Engineer: A binder has to make up for the water it strips from a protein's surface. How can an antibody do that at a largely helical site where hydrocarbon side chains lie among charged ones? The target is a BON domain-containing protein from Rhizobium.

Target sequence: MSFEPESLSYDQLASVQAAVSAEPDLESSSISVSMIGRSLLLEGYVAGYGDREKATAIAALIAGPENVHDRMQDREEING

Starting antibody Fv: VH: QVQLQESGPGLVKPSETLSLTCAVSGHSISGGYLWGWIRQPPGRGLEWIGSIFNSRFTRTNPSLKSRATISVDTSKNQFSLKLNSVTAADTAVYYCARTDIFHRDIDYWGQGTLVTVSS VL: DIQLTQSPSFLSASVGDRVTIICRASQGVSNYFAWYQQKPGKAPKLLIYAVSKLQSGVPSRFSGSGSGTEFTLTISSLQPEDFATYYCQQSYSSPGTFGQGTKVEIK

Predicted starting complex, target first:
């Protein structure tokens, strides 16, 4: 799959879902990945340090950085 | 520390398949890195061949895509390159490499192995 | 494919000189841009990633800068061990590509 802007497919969406779910250092149970138009949409909540960056990096690797939209919200600071 | 080591035949006949394996130590190949291959013809520049992420997401250089296959054996912590239908133009030093996903820089390289395509 | 063109392709300089190598991309590459050093008979070694970030263990005389389509590697005071070929790389768009290289000789 190219990083260049092109139509996304269900194979790409499934690949991003699988890669995000499989990443060992990423808490992904509150992250959803869907298609909106020709782009991927990341929604839900990120709580761990660096989880937003890791999830977006994985999505951008597979779908291209121009095709990833981050609508994830931060949970509050990590409980002490 | 992470170490990458190429292995495979150094001489391949034209029209046959070049086959190389990279053994990875010091890090699990199923972690969140790209594992890939770069080649360098003698005295010339670097060409990206392809990479694999998460043992399933493969990209190869369009100039080679019909001939190049990258695969992973997680039980051996190894990944491999097959390049079929080789010609003299495929003579090069072949490097295996680890690429981080955040900035996509290659932070570890194998030492390289020369593959000569000759009758 | 994004083409990277390095300038110069070859240079000769004295120990202590400031050396500048320029890499121009055929289109923007964001911060997916790195520099590598390769000595004869050795694998390339990462020097600079994300345009300007120095890899661990790389001497501080190396620095990177640039944005958009033009990027620069600078060696502030050339040392004898800096004899090598230098490559720029983009990984913004597949296929990832390298510049043609800049061979630096020490006089």
């Amino acid at each position: 799959m190219s990083f260049e802007p092109e139509s996304l497919s269900y194979d790409q969406l499934a690949s991003v879902q699988a890669a995000v779910s499989a990443e060992p250092d990423l808490e992904s149970s509150s992250i959803s990945v869907s298609m909106i138009g020709r782009s991927l949409l990341l929604e839900g909540y990120v709580a761990g340090y660096g989880d937003r960056e890791k999830a977006t990096a994985i999505a951008a690797l597979i779908a291209g950085p121009e095709n990833v939209h981050d609508r994830m919200q931060d949970r509050e600071e990590i409980n002490g | 520390q992470v170490q990458l080591q190429e292995s495979g035949p150094g001489l391949v006949k034209p029209s046959e398949t070049l086959s190389l394996t990279c053994a990875v130590s010091g890090h699990s190949i199923s972690g969140g890195y790209l594992w890939g291959w770069i080649r360098q013809p003698p005295g010339r520049g670097l060409e990206w061949i392809g990479s694999i992420f998460n043992s399933r997401f493969t990209r190869t250089n369009p100039s080679l895509k019909s001939r190049a296959t990258i695969s992973v054996d997680t039980s051996k912590n190894q990944f491999s390159l097959k390049l079929n239908s080789v010609t003299a133009a495929d003579t090069a030093v072949y490097y295996c490499a680890r690429t981080d996903i955040f900035h996509r820089d290659i932070d570890y390289w194998g030492q390289g192995t020369l593959v000569t395509v000759s009758s | 494919d994004i083409q990277l063109t390095q300038s110069p392709s070859f240079l000769s300089a004295s120990v202590g000189d400031r050396v500048t190598i320029i890499c121009r991309a055929s289109q923007g590459v964001s911060n997916y841009f790195a520099w590598y050093q390769q000595k004869p008979g050795k694998a390339p070694k990462l020097l600079i990633y994300a345009v300007s970030k120095l890899q661990s263990g790389v001497p501080s005389r190396f620095s990177g800068s640039g944005s958009g389509t033009e990027f620069t590697l600078t060696i502030s005071s050339l040392q004898p061990e800096d004899f090598a070929t230098y490559y720029c790389q983009q990984s913004y768009s597949s296929p990832g590509t390298f510049g043609q290289g800049t061979k630096v000789e020490i006089k």

Analyst: All structures and binding outcomes here are computed, not measured. H: and L: mark the antibody's heavy and light chains, numbered sequentially along each, and target residues have no prefix. The starting design, our initial running best, has no reliably predicted position on the target.

Engineer: Does it bind better with H:F57→Q in CDR-H2 and L:S94→H in CDR-L3?

Analyst: No, it is predicted to bind worse. An aromatic ring becomes an amide and a small hydroxyl becomes an imidazole, but neither design docks convincingly, so contacts cannot explain the drop.

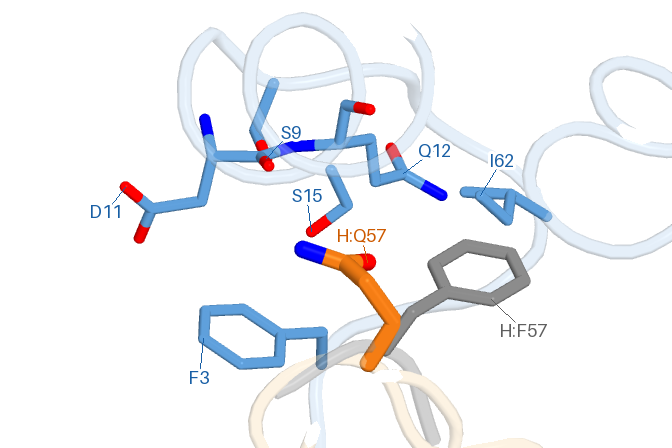
H:F57→Q near S15 and I62, with the old binder laid onto the new pose, the old side chain gray, the new one orange and target residues blue. In every panel, a dashed line is a polar contact in that particular model; only those that persist from model to model count as bonds in the text.

Engineer: With H:G32→E in CDR-H1 and H:F102→H in CDR-H3, would you expect a stronger or weaker binder?

Analyst: Weaker, by prediction. Both changes add polarity, but the placement stays uncertain and neither can be singled out.

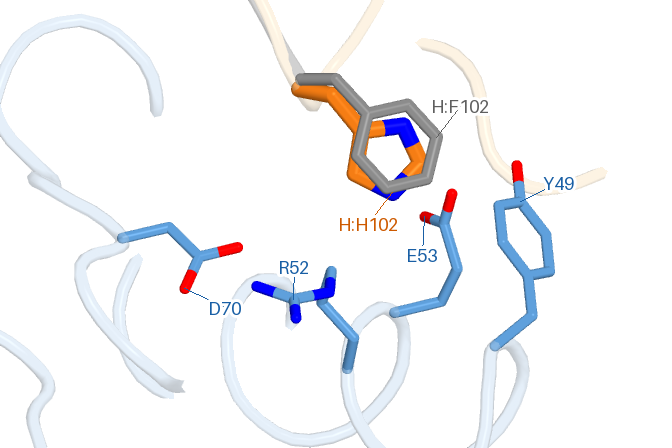
H:F102→H near Y49, R52 and E53, with the old binder laid onto the new pose.

Engineer: Is the candidate with H:F53→L, H:F57→H and L:S94→K stronger or weaker than the running best?

Analyst: It is modelled as weaker. CDR-H2 gives up both phenylalanines and CDR-L3 gains a positive charge, with no dependable interface to interpret.

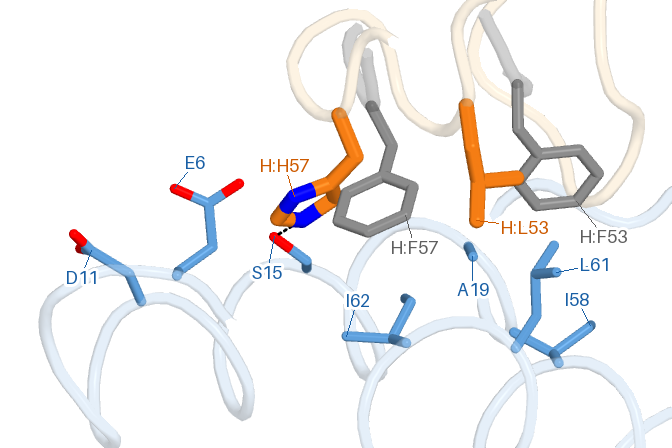
H:F57→H and H:F53→L with S15, A19, I58, L61 and I62.

Engineer: What is the predicted effect of H:G32→A, H:F57→Y and H:R104→W?

Analyst: Decline. These changes span all the heavy-chain CDRs and add aromatic bulk, yet the antibody still finds no settled position.

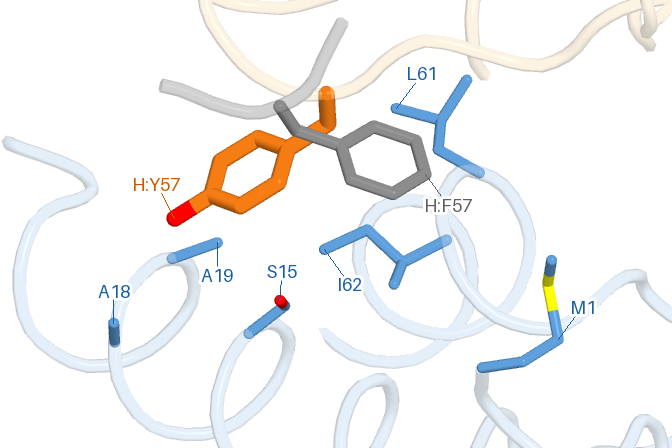
H:F57→Y with S15, A18, A19, L61 and I62.

Engineer: Does H:L34→W, in CDR-H1, make it bind better?

Analyst: No, computed binding is worse. Tryptophan needs much more room than leucine, though without a trustworthy pose, crowding is only a guess. The starting design remains the running best.

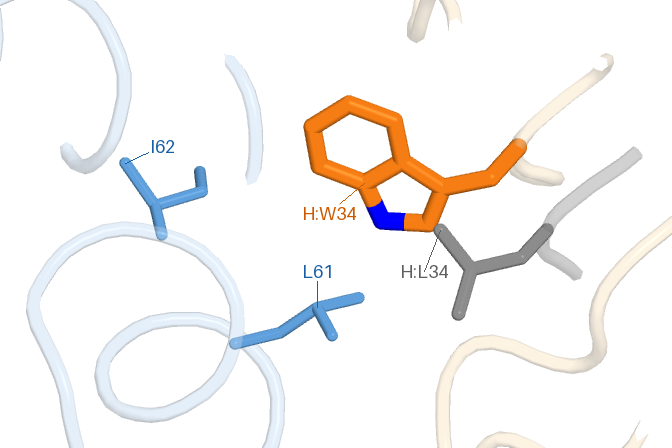
H:L34→W beside L61 and I62.

Engineer: Would H:F57→I with L:S91→A give a stronger or weaker binder?

Analyst: Stronger, in the prediction, and a definite pose appears. H:I57 rests against S15, V16, A19, L61 and I62, while L:A91 in CDR-L3 makes no consistent contact. A compact, branched hydrocarbon plausibly suits this mostly nonpolar patch, although the alanine could be helping indirectly. Both changes are carried forward.

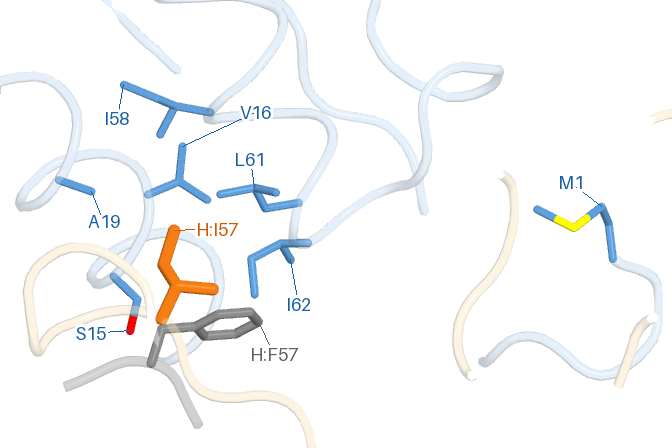
H:F57→I among S15, V16, A19, L61 and I62.

Engineer: Is H:N54→Q, also in CDR-H2, stronger or weaker than this running best?

Analyst: It is predicted to be stronger. Asparagine only grazes A19, A22 and E23. Glutamine lies against A19 and hydrogen bonds to its backbone and to E23. The extra methylene probably brings the amide within reach of those partners, and the change stays.

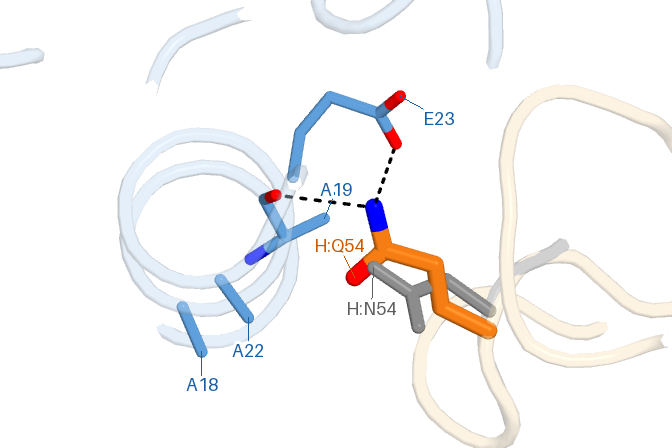
H:N54→Q beside A19, A22 and E23.

Engineer: What verdict describes the expected effect of H:R104→E in CDR-H3?

Analyst: None. Arginine's hydrogen bond to the A60 backbone disappears, and glutamate just brushes L61. H:R59 also trades its hydrogen bonds to the L61 and I62 backbones for simple contact with L61. Since reversing the charge matters so little, position 104 probably supplies no important electrostatic attraction. The running best keeps its arginine.

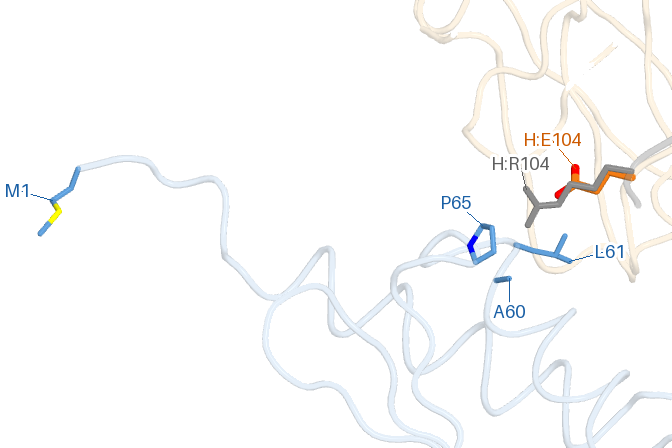
H:R104→E near A60, L61 and P65.

Engineer: Is binding better with H:Q54→V and H:I57→T?

Analyst: No, it is predicted to be far worse, and the pose becomes unreliable. Valine cannot make glutamine's hydrogen bonds to A19 and E23, and threonine puts a hydroxyl where isoleucine meets L61 and I62. Either loss could be responsible.

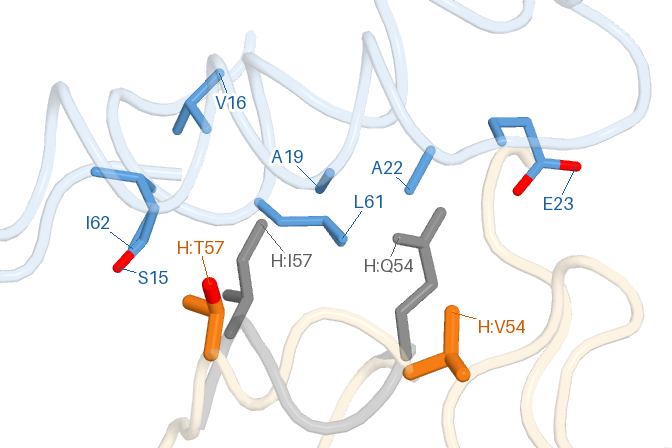
H:I57→T and H:Q54→V near A19, E23, L61 and I62, with the candidate laid onto the earlier design's pose.

Engineer: Would you call H:I101→S, in CDR-H3, stronger or weaker?

Analyst: Much weaker, as modelled. Isoleucine sits against A57, and with serine the antibody no longer docks with any certainty. A target alanine leaves room for a larger nonpolar partner, and a small polar side chain presumably cannot fill that space. H:I101 stays.

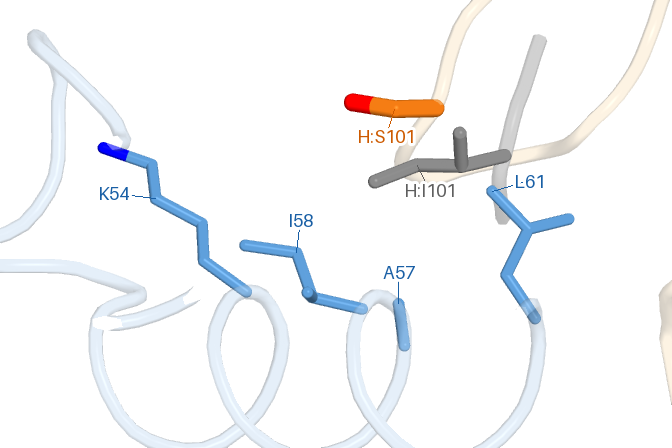
H:I101→S with K54, A57, I58 and L61.

Engineer: How does H:R59→I in CDR-H2 compare with the running best?

Analyst: It is a stronger predicted binder. Arginine hydrogen bonds to the backbones of L61 and I62. Isoleucine instead leans on L61, and H:I101 now reaches L61 too. Covering that leucine with hydrocarbon seems to be worth more than hydrogen bonds from a flexible, charged side chain that is costly to pull out of water. This becomes the running best.

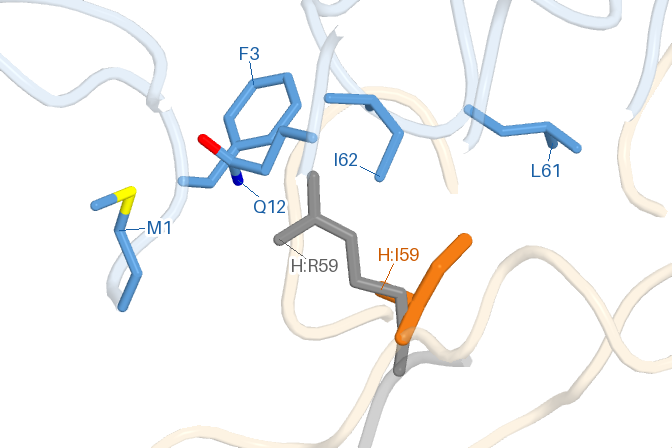
H:R59→I near L61 and I62.

Engineer: What is the computed consequence of H:L34→V?

Analyst: None. Valine touches L61 as leucine does, and H:I101 picks up I58 without a clear benefit. The position apparently tolerates a shorter side chain, but the change is not adopted.

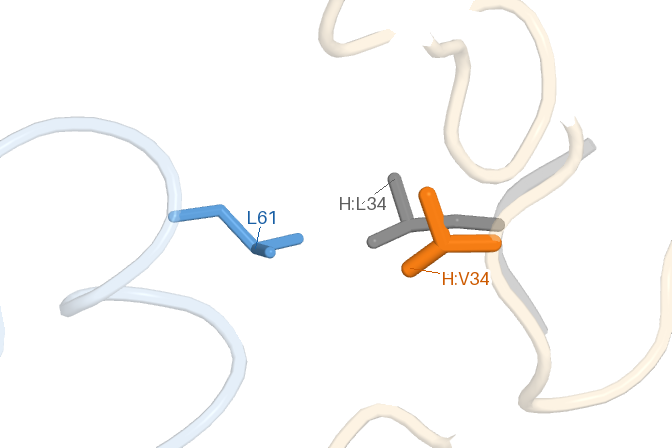
H:L34→V beside L61.

Engineer: Do H:G32→S, H:F102→Y and H:R104→L together improve binding?

Analyst: No, it is predicted to be about the same. Where glycine hardly meets E23, serine hydrogen bonds to E23 and K54. Tyrosine keeps phenylalanine's contacts with E53, K54 and A57, while leucine gives up the A60 hydrogen bond and only skims L61. Elsewhere, H:I57 and H:I101 lose L61, and the H:R56 backbone loses its hydrogen bond to S15. Gains and losses may cancel, and the running best stands.

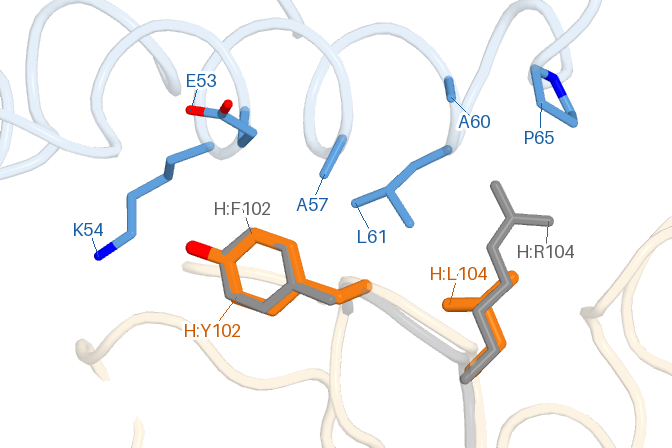
H:F102→Y and H:R104→L with E53, K54, A57, A60, L61 and P65.

Engineer: Would L:Y92→S with L:S94→V, both in CDR-L3, be stronger or weaker?

Analyst: Weaker, by prediction. L:Y92 lies against P65 and hydrogen bonds to E66, and serine keeps neither contact. Position 94 has no lasting contact with either side chain, so losing the tyrosine is the likelier cause, though it is not isolated. A new hydrogen bond from the H:G32 backbone to E23 does not make up the difference, and both changes are dropped.

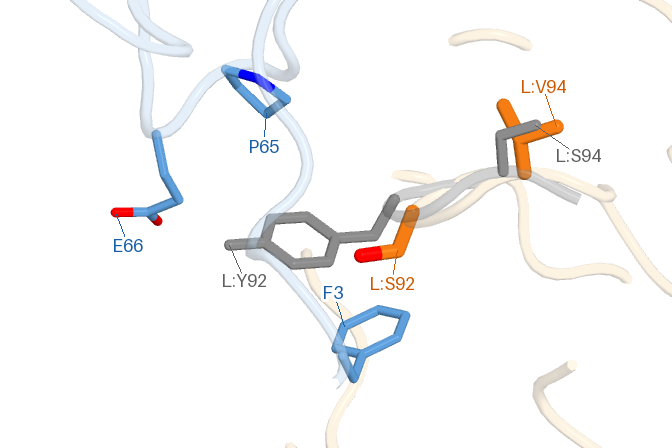
L:Y92→S and L:S94→V near P65 and E66.

Engineer: Is H:F102→Y alone stronger or weaker than the running best?

Analyst: Neither, it is modelled as about on par. Both rings lie across E53, K54 and A57, probably using the hydrocarbon stems of the charged residues. The hydroxyl adds no evident contact, so phenylalanine remains.

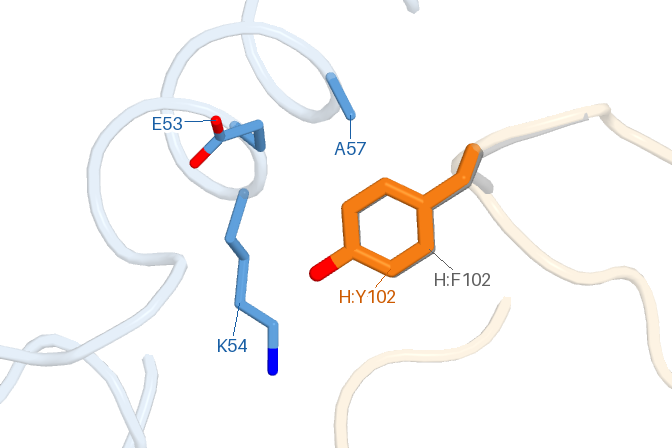
H:F102→Y against E53, K54 and A57.

Engineer: What is the prediction for H:G32→S, H:L34→A and H:R104→L?

Analyst: Improvement. H:S32 hydrogen bonds to E23, H:A34 retains contact with L61, and H:L104 exchanges arginine's A60 hydrogen bond for a seat against L61 and P65. The light chain gains a backbone-to-backbone hydrogen bond between L:Y92 and E66, and L:S93 also bonds to E66. H:R56 loses its contacts with S15, A18 and A19.

The same serine and leucine bring no gain alongside H:F102→Y, which is neutral alone. That suggests the small H:A34 lets the interface settle differently, but alanine is not tried by itself, so the credit goes to the combination. All three changes enter the running best.

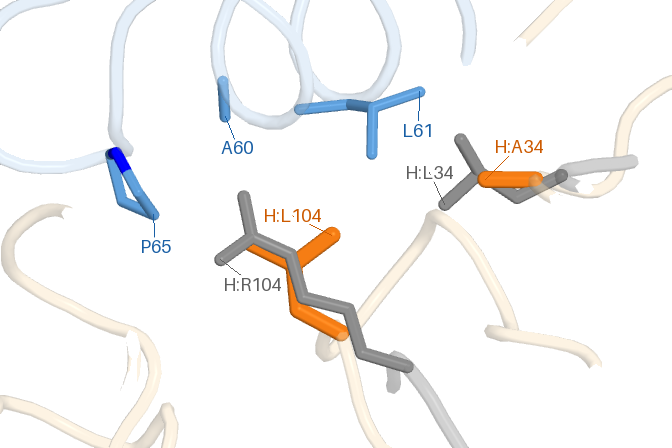
H:R104→L and H:L34→A with A60, L61 and P65.

Engineer: Does H:L104→F make it bind better?

Analyst: No, predicted binding is far worse. Phenylalanine keeps L61 and P65 and adds A60, but the backbone hydrogen bond between L:Y92 and E66 is lost. The rigid ring may wedge the light chain away from that loop, so touching more of the target need not mean a better fit. Leucine stays.

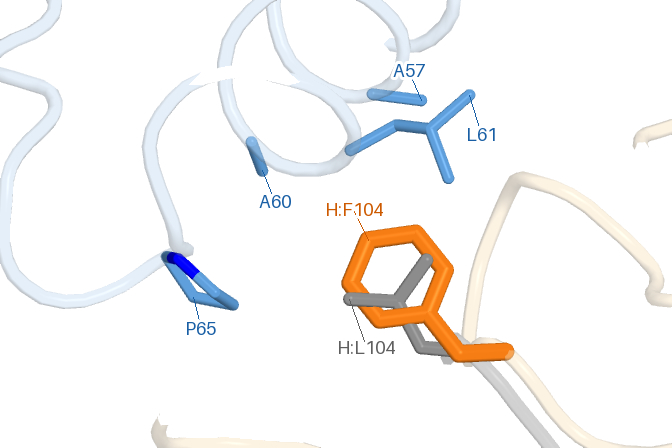
H:L104→F near A60, L61 and P65.

Engineer: Would H:I57→T on its own be stronger or weaker?

Analyst: It is expected to be much weaker. Isoleucine nestles against S15, A19 and I62, and with threonine there is no credible pose. Both side chains branch at the beta carbon, so branching is evidently insufficient, and the patch seems to need isoleucine's larger, wholly nonpolar surface. This change could also account for the earlier drop with H:Q54→V, leaving valine's own effect unknown.

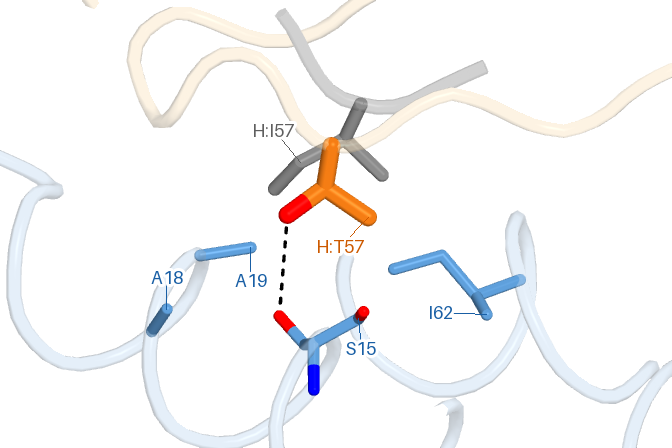
H:I57→T with S15, A18, A19 and I62.

Engineer: Which design comes out best overall?

Analyst: The one carrying H:G32→S, H:L34→A, H:N54→Q, H:F57→I, H:R59→I, H:R104→L and L:S91→A. It is predicted to bind far better than the start, with a confidently modelled interface.

Its sequence: VH: QVQLQESGPGLVKPSETLSLTCAVSGHSISGSYAWGWIRQPPGRGLEWIGSIFQSRITITNPSLKSRATISVDTSKNQFSLKLNSVTAADTAVYYCARTDIFHLDIDYWGQGTLVTVSS VL: DIQLTQSPSFLSASVGDRVTIICRASQGVSNYFAWYQQKPGKAPKLLIYAVSKLQSGVPSRFSGSGSGTEFTLTISSLQPEDFATYYCQQAYSSPGTFGQGTKVEIK

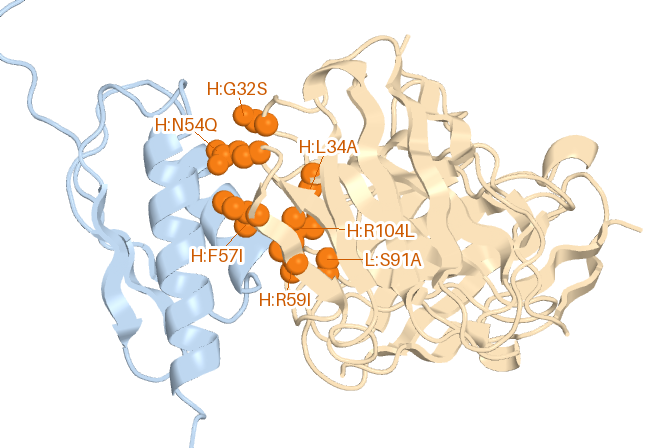
The whole final complex, with the target pale blue, the binder pale orange and side chains that differ from the start as orange spheres.

Engineer: So what does this target want from a binder?

Analyst: The predictions favor a nonpolar center with well-fitted side chains. Isoleucine at H:57 covers S15, A19 and I62, and isoleucine at H:101 meets A57. H:F53, H:A34 and H:L104 gather around L61. Isoleucine is also favored over arginine at H:59, although it has no clear contact in the final model. H:102 accepts either phenylalanine or tyrosine across E53, K54 and A57.

At the edges, they favor neutral hydrogen bonding groups facing the target's glutamates. H:Q54 and H:S32 engage E23, while L:Y92 and L:S93 engage E66, with the rings of L:Y32 and L:Y92 against P65.

They disfavor small polar side chains at H:57 and H:101, phenylalanine at H:104 and, less certainly, tryptophan at H:34 or the loss of tyrosine at L:92.